Tuning a minibinder against a DUF7768 protein

The target is a DUF7768 domain-containing protein from Actinomycetes, possibly a single domain of it.

Target sequence: MKTRKPQWFEPDIQARLDATERARVVYICSPYSGDTRRNTHLASCYARHALEEGYTPIASHLLLPQFMDEETEREKALTQATILLSLCDEIWIFGHLTEGMVAEWKAALALGIEVRTFATFNTVAPDGHEIVGIQETTPPANGFVPCEGCEECQGGEAK

Starting binder: LRERVMDLLDQIEELMALLNEAREAGDDERAREIAREINRLKRELRGVAAELMEEQRRERGRRRR

Predicted complex (target, then binder):
């Protein structure tokens, strides 16, 4: 049995191959350090959001911990994340900006990668699991940026 | 716009390092001052980034010719 090649015409295979030409691959930029279990869960929520919007997500925080320790191998992990980012069409930035996210955003700009930013809102369902609300941040019609959980009075201090 | 966003990110990165130093030193008042400046820059960054995102949308619209 031979591995199929691009010129091998099966309608469903051709449709999947055609999708690669129109695909938008997006890098999921989100916090990881600290509560890594919670942050891993949130990263999967962000990746799911991108998938539901018709994008192909890459979440380094869902991939790299499978085979490396991002804390003790930090420089290697940053390099791998940057390589993954370089394969993406867009960077999607979720939640509050951390040092790692600043570095990734700077790398994305240097690579010419399109940026989108998202506000996140967390709540707990009746069964106790965490639900994440996600809204892309865009200029409001009157020129104000949407509140990220708090305006100047809260944004000026970490609460 | 990209240059302005990069400049803001550079400033935030520097202040985050200073914030870590203040926290390690136990200097709570300095840490609060630095955190306030970081949040001010983040607000400015959000505004500039939003303009960049809007420009990116207009460019994508043109490329769909």
């Amino acid at each position: 049995m031979k591995t199929r090649k691009p010129q091998w015409f099966e309608p469903d295979i051709q449709a999947r191959l055609d999708a690669t030409e129109r695909a938008r691959v997006v890098y999921i930029c989100s916090p990881y350090s600290g509560d890594t279990r919670r942050n891993t869960h949130l990263a999967s929520c962000y990746a799911r959001h991108a998938l539901e919007e018709g994008y192909t997500p890459i979440a380094s925080h869902l991939l790299l911990p499978q085979f490396m320790d991002e804390e003790t191998e930090r420089e290697k992990a940053l390099t791998q994340a940057t390589i993954l980012l370089s394969l993406c069409d867009e960077i999607w930035i979720f939640g509050h900006l951390t040092e790692g996210m600043v570095a990734e955003w700077k790398a994305a700009l240097a690579l010419g990668i399109e940026v989108r930013t998202f506000a996140t809102f967390n709540t707990v369902a009746p069964d106790g699991h965490e639900i994440v609300g996600i809204q892309e941040t865009t200029p409001p019609a009157n020129g104000f940026v949407p509140c990220e959980g708090c305006e100047e009075c809260q944004g000026g201090e970490a609460k | 716009l990209r240059e302005r966003v990069m400049d803001l990110l550079d400033q935030i990165e520097e202040l985050m390092a200073l914030l870590n130093e203040a926290r390690e030193a136990g200097d709570d008042e300095r840490a609060r001052e630095i955190a306030r400046e970081i949040n001010r820059l983040k607000r400015e960054l959000r505004g500039v980034a939003a303009e960049l995102m809007e420009e990116q949308r207009r460019e994508r619209g043109r490329r769909r010719r």

Every structure and change in binding described here is computed, not measured.

What happens when the starting binder takes N39D and M53S? Predicted affinity increases, and this variant becomes the current lead. Binder Met53 lies against target residues Val115 to Thr117 and Glu136, while the smaller Ser53 hydrogen-bonds to the Val115 backbone. A short polar side chain plausibly suits this strand, though position 39, which has no steady target contact either way, may also contribute.

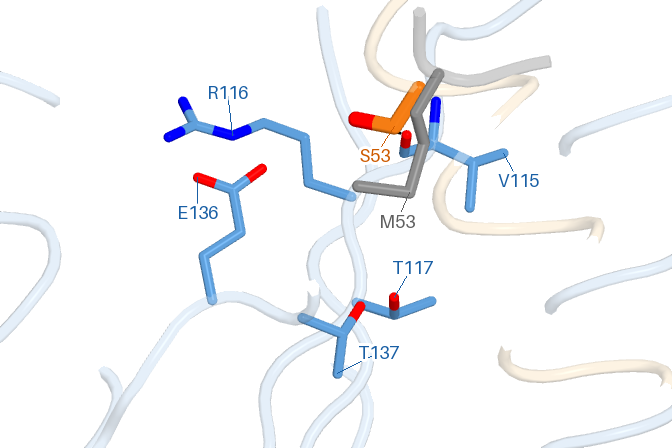
M53S beside target Val115 and Arg116, with the old side chain gray, the new one orange and target residues blue. These views use one predicted model apiece and draw its polar contacts as dashes; the description keeps to bonds found in a majority of the models.

How does the current lead fare with A50F, S53I and Q56N? Predicted affinity decreases sharply. Ile53 has no hydroxyl to offer the backbone of target Val115, and the shorter Asn56 gives up both glutamine's hydrogen bond to that backbone and its contact with Glu114. Bulky Phe50 still meets the target's Thr138 and Pro139, but no longer Thr137.

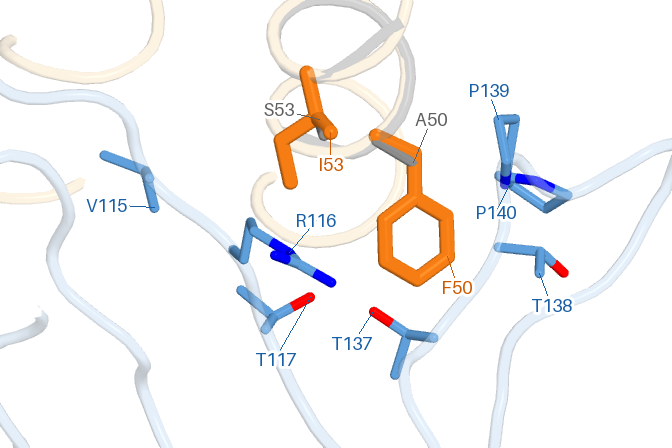
A50F and S53I near target Val115 and Pro139, with the old binder overlaid on the new pose.

What about E13D, L45I and S53V? These are predicted to diminish binding greatly. Asp13 keeps the salt bridge to target Lys106, and Ile45 still rests on target Trp105. Val53, however, cannot make serine's hydrogen bond to Val115, making it a likely contributor.

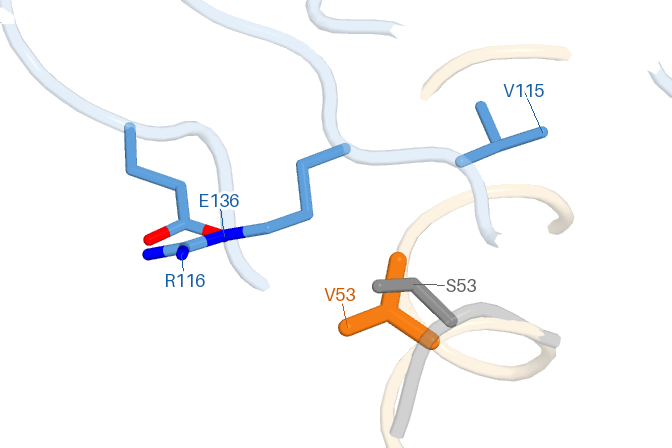
S53V beside target Val115 and Arg116, with the old binder overlaid on the new pose.

Do M16F, N20H and E51L make a difference? The score is about level, so the current lead stays. Phe16 retains methionine's contacts with target Thr98 and Glu99 but not Val102, and Leu51 takes over from glutamate against target Pro139. His20 drops asparagine's hydrogen bond to Glu99, suggesting that this bond is not essential.

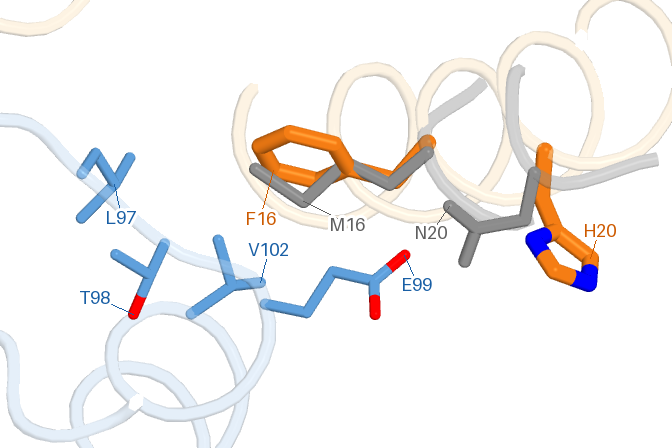
M16F and N20H facing target Thr98, Glu99 and Val102.

Where do R2I, V5M and M6I take the design? The variant is far inferior by the score. Binder Met6 normally lies across target Lys106 and Leu109, whereas Ile6, like Ile2, only grazes Leu109. Met5 keeps valine's partners, Trp105 and Leu109. The binder shifts and Ser53 loses its backbone hydrogen bond, so changes on the first helix seem to unsettle the second.

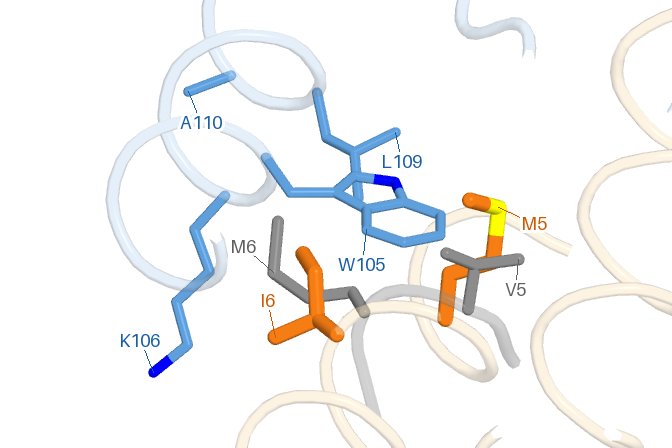
V5M and M6I near target Trp105, Lys106 and Leu109.

What is the effect of E51D, E54D and Q56R? Predicted affinity decreases steeply. Asp54 still reaches target Pro139, but Asp51 hardly does. Arg56 stays against target Glu114 without forming a salt bridge, and glutamine's hydrogen bond to Val115 disappears. Binder Arg60 also loses its salt bridge to target Glu90.

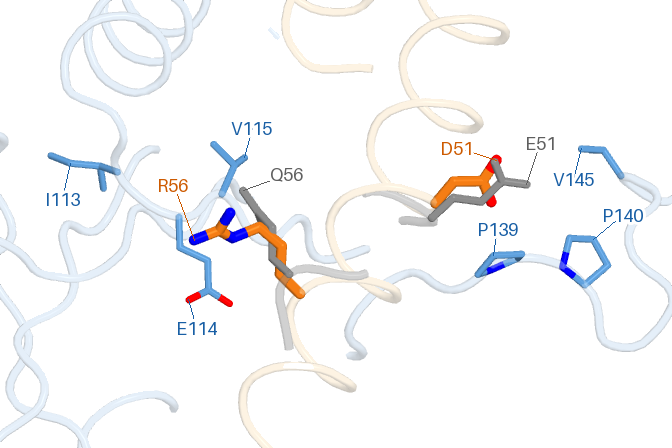
Q56R and E51D with target Glu114, Val115 and Pro139.

How do L9M, I12H and R60W play out? The variant scores far below the current lead and cannot be placed reliably on the target. Its new contacts are unknown, but the old ones show what is at stake. Leu9 sits among target Val102, Trp105 and Lys106, Ile12 touches Leu97, and Arg60 pairs with Glu90 and Glu114 through a charge that tryptophan lacks.

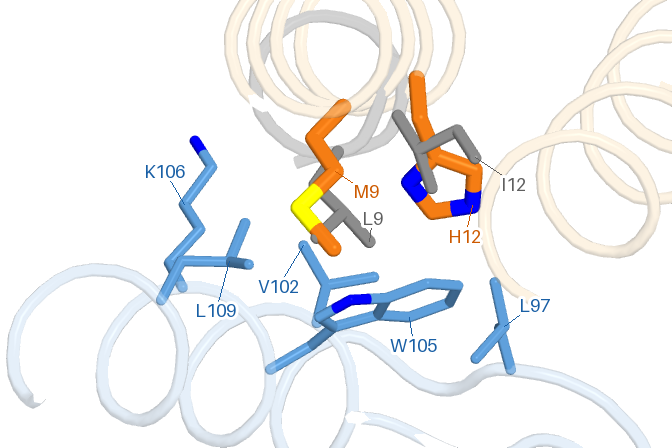
L9M and I12H near target Leu97, Val102 and Trp105.

What do V5Q, R46L and L52F bring? Together they are predicted to boost binding, and the variant becomes the current lead. Gln5 preserves valine's contact with target Leu109 and hydrogen-bonds to Trp105, whose ring carries an NH donor. Position 46 trades arginine against target Thr137 for a nonpolar leucine against Thr117. Phe52 only brushes Leu109, as leucine did. The changes at 5 and 46 are plausible explanations, but neither is isolated.

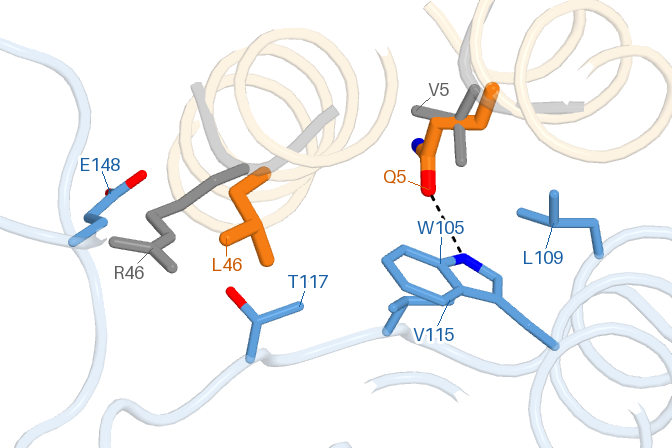
V5Q and R46L near target Trp105 and Thr117, with the old binder overlaid on the new pose.

What follows from Q5G and L45A? Predicted affinity decreases. Gly5 forfeits the hydrogen bond to target Trp105, and Ala45 offers that ring less surface than leucine. The binder shifts, gaining some contacts but pulling its Ala49 off Trp105. Glycine's flexibility may also weaken the first helix.

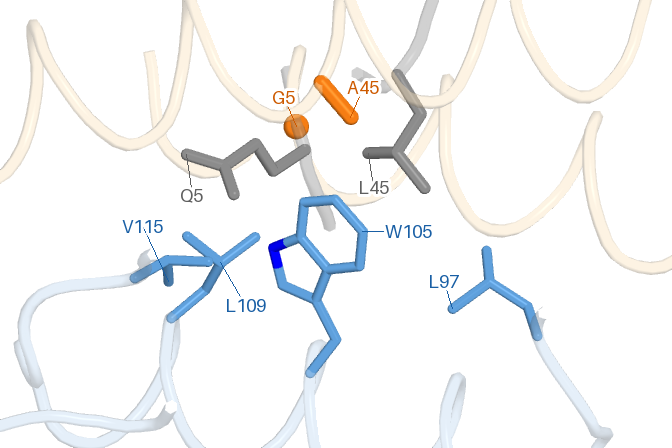
Q5G and L45A around target Trp105 and Leu109.

How does the design respond to R2V, L45T and A50S? It is far inferior by the score, although Ser50 adds hydrogen bonds to target Thr137. Val2 loses arginine's hydrogen bond to the backbone of target Leu109, and Thr45 puts a smaller, more polar group against Trp105. New hydrogen bonds alone do not guarantee a better prediction.

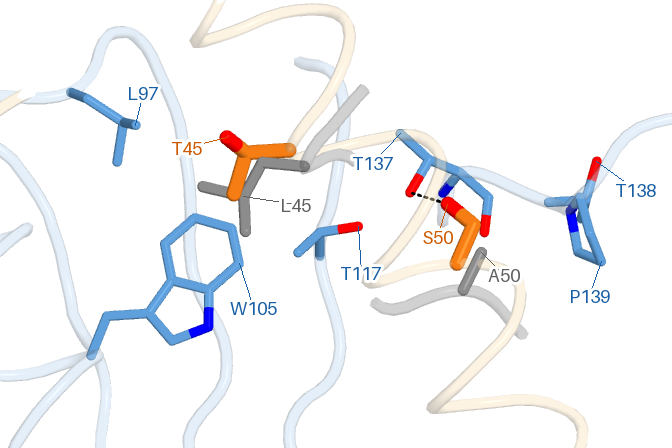
A50S and L45T near target Thr137 and Trp105.

Do M16F, K42S and R63P move the prediction? It holds roughly steady, and the current lead remains. Phe16 covers target Thr98, Glu99 and Val102 just as methionine does. Ser42 largely gives up lysine's contact with target Leu97, which therefore seems minor, and position 63 has no lasting target contact before or after.

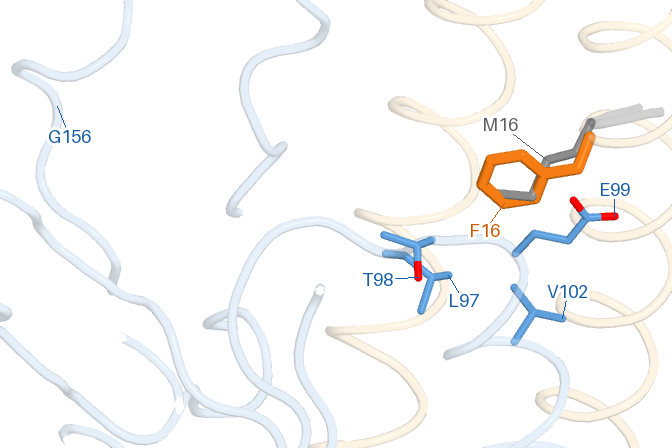
M16F beside target Thr98, Glu99 and Val102.

And if M16F is paired with L18Q? Predicted affinity is essentially unchanged, so neither mutation is kept. Binder position 18 stays clear of the target, and Phe16 again matches methionine's contacts. Either large hydrophobic residue appears to serve here.

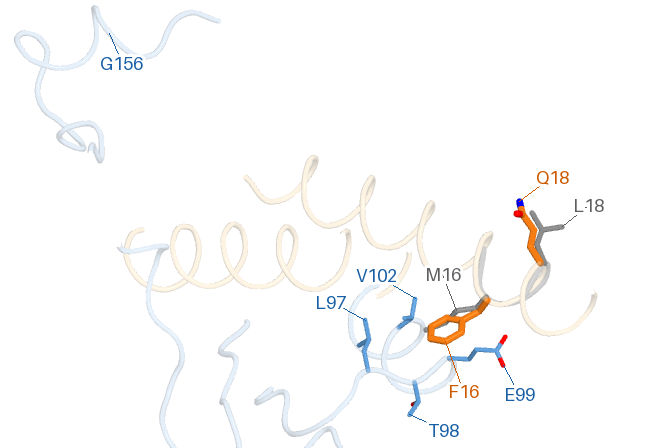
M16F and L18Q, shown with target Thr98, Glu99 and Val102.

What comes of M16Q, N20S and E51D? They are predicted to diminish binding. Polar Gln16 touches target Glu99 but leaves Thr98 and Val102, while Ser20 and Asp51 lose hold of Glu99 and Pro139 respectively. Since the Asn20 hydrogen bond looked dispensable earlier, the lost packing is the likelier cause.

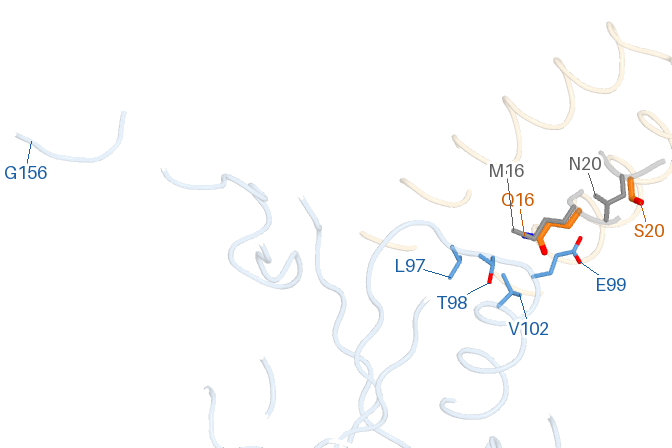
M16Q and N20S near target Thr98, Glu99 and Val102.

What do L9R, L19R and A50G do? Predicted affinity decreases drastically, and no dependable binding arrangement emerges. Arg9 would put a positive charge into leucine's largely hydrophobic site, next to target Lys106. Gly50 removes the methyl group that meets target Thr138 and Pro139. Leu19 has no steady target contact, so any harm there may come through the binder's fold.

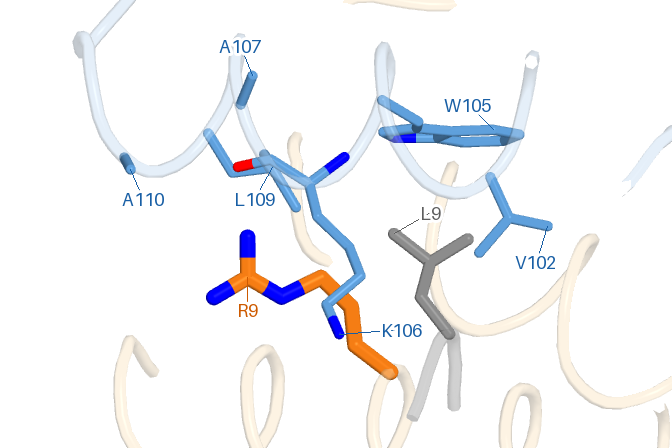
L9R near target Val102, Trp105 and Lys106, overlaid on the current lead's pose.

How does the pair R23F and L46K compare? It is far inferior by the score, with the binder's placement left uncertain. Arg23 only skims target Gly156, while Leu46 rests on Thr117. Lysine may fit that spot poorly, but earlier leads have a positive arginine there, so the contacts do not fully explain the drop.

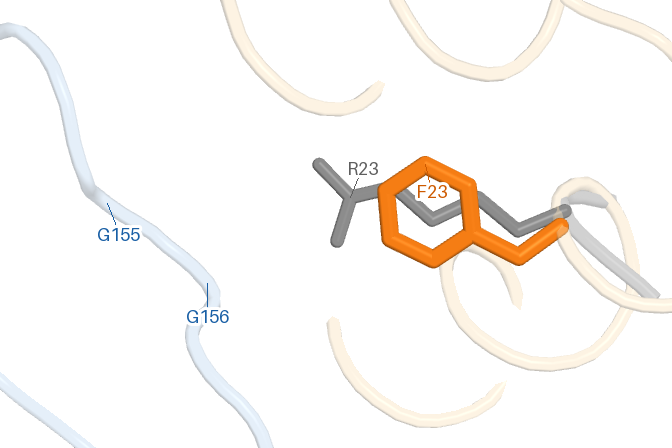
R23F near target Gly155 and Gly156, overlaid on the current lead's pose.

What is the outcome with N20F and A50G? Predicted affinity decreases. Phe20 gives up the hydrogen bond to target Glu99 without finding another partner, and Gly50 keeps only a faint touch on target Thr138 and Pro139. Alanine probably helps both by filling this space and by favoring a helix.

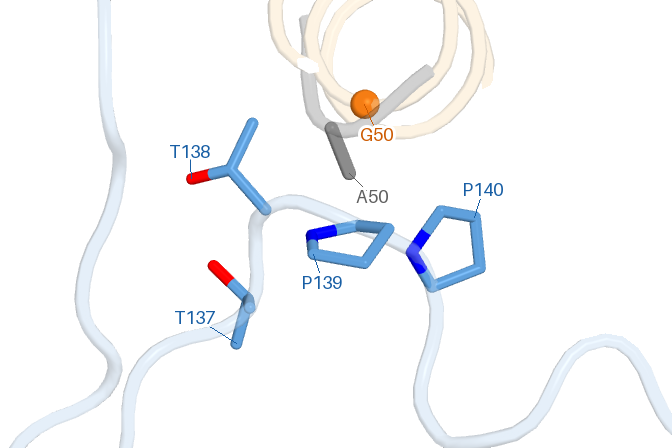
A50G beside target Thr138 and Pro139.

What happens with M16H, A49Y and R57N? They are predicted to diminish binding severely, leaving no trustworthy model of the complex. Tyrosine may be too large for the place Ala49 occupies against target Trp105. His16 is more polar than methionine, and neutral Asn57 cannot reproduce arginine's salt bridge to target Glu136.

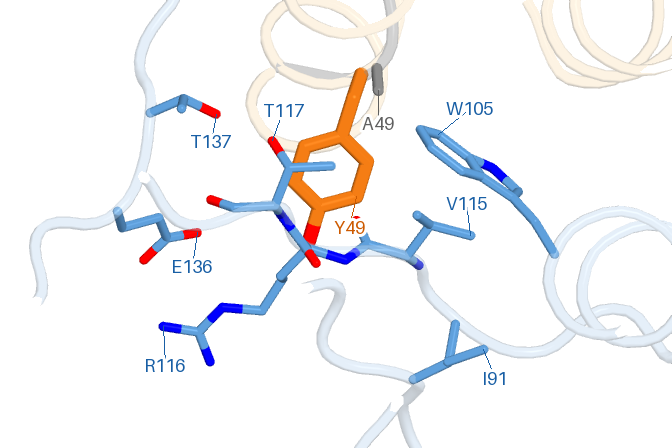
A49Y near target Trp105 and Val115, overlaid on the current lead's pose.

The best design overall carries V5Q, N39D, R46L, L52F and M53S. It is far superior to the start by the score, and its interface is modelled with confidence.

Final binder: LRERQMDLLDQIEELMALLNEAREAGDDERAREIAREIDRLKRELLGVAAEFSEEQRRERGRRRR

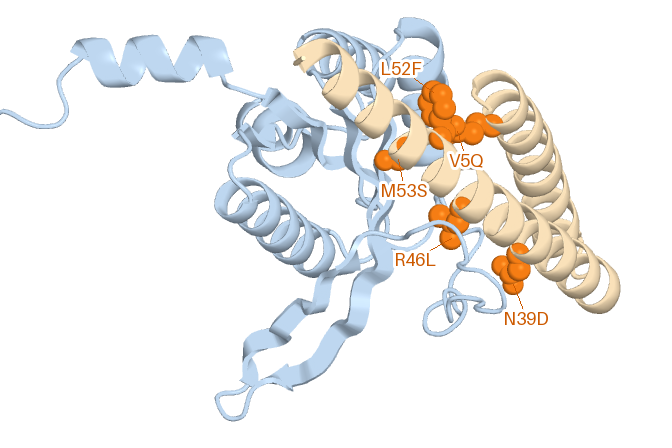
The final complex, with the target pale blue, the binder pale orange and side chains that differ from the start as orange spheres.

The predictions favor a binder that covers the target helix bearing Val102, Trp105, Lys106 and Leu109. Binder Met6, Leu9 and Leu45 supply hydrophobic surface, with methionine or phenylalanine at 16 and compact alanines at 49 and 50, the latter against the target's Pro139 loop. Around them, the favored polar groups are Arg2 at the target's Leu109 backbone, Gln5 at Trp105 and Ser53 at the Val115 backbone, with Gln56 alongside Glu114. Binder Asp10 and Glu13 complement target Lys106, while Arg57 and Arg60 pair with Glu136 and Glu114.

Because the mutations come in groups, individual blame is tentative. Still, the predictions argue against branched hydrophobic residues at 53, charge at 9, polar residues at 16, smaller side chains at 45, bulk at 49 or 50, and glycine at 5 or 50.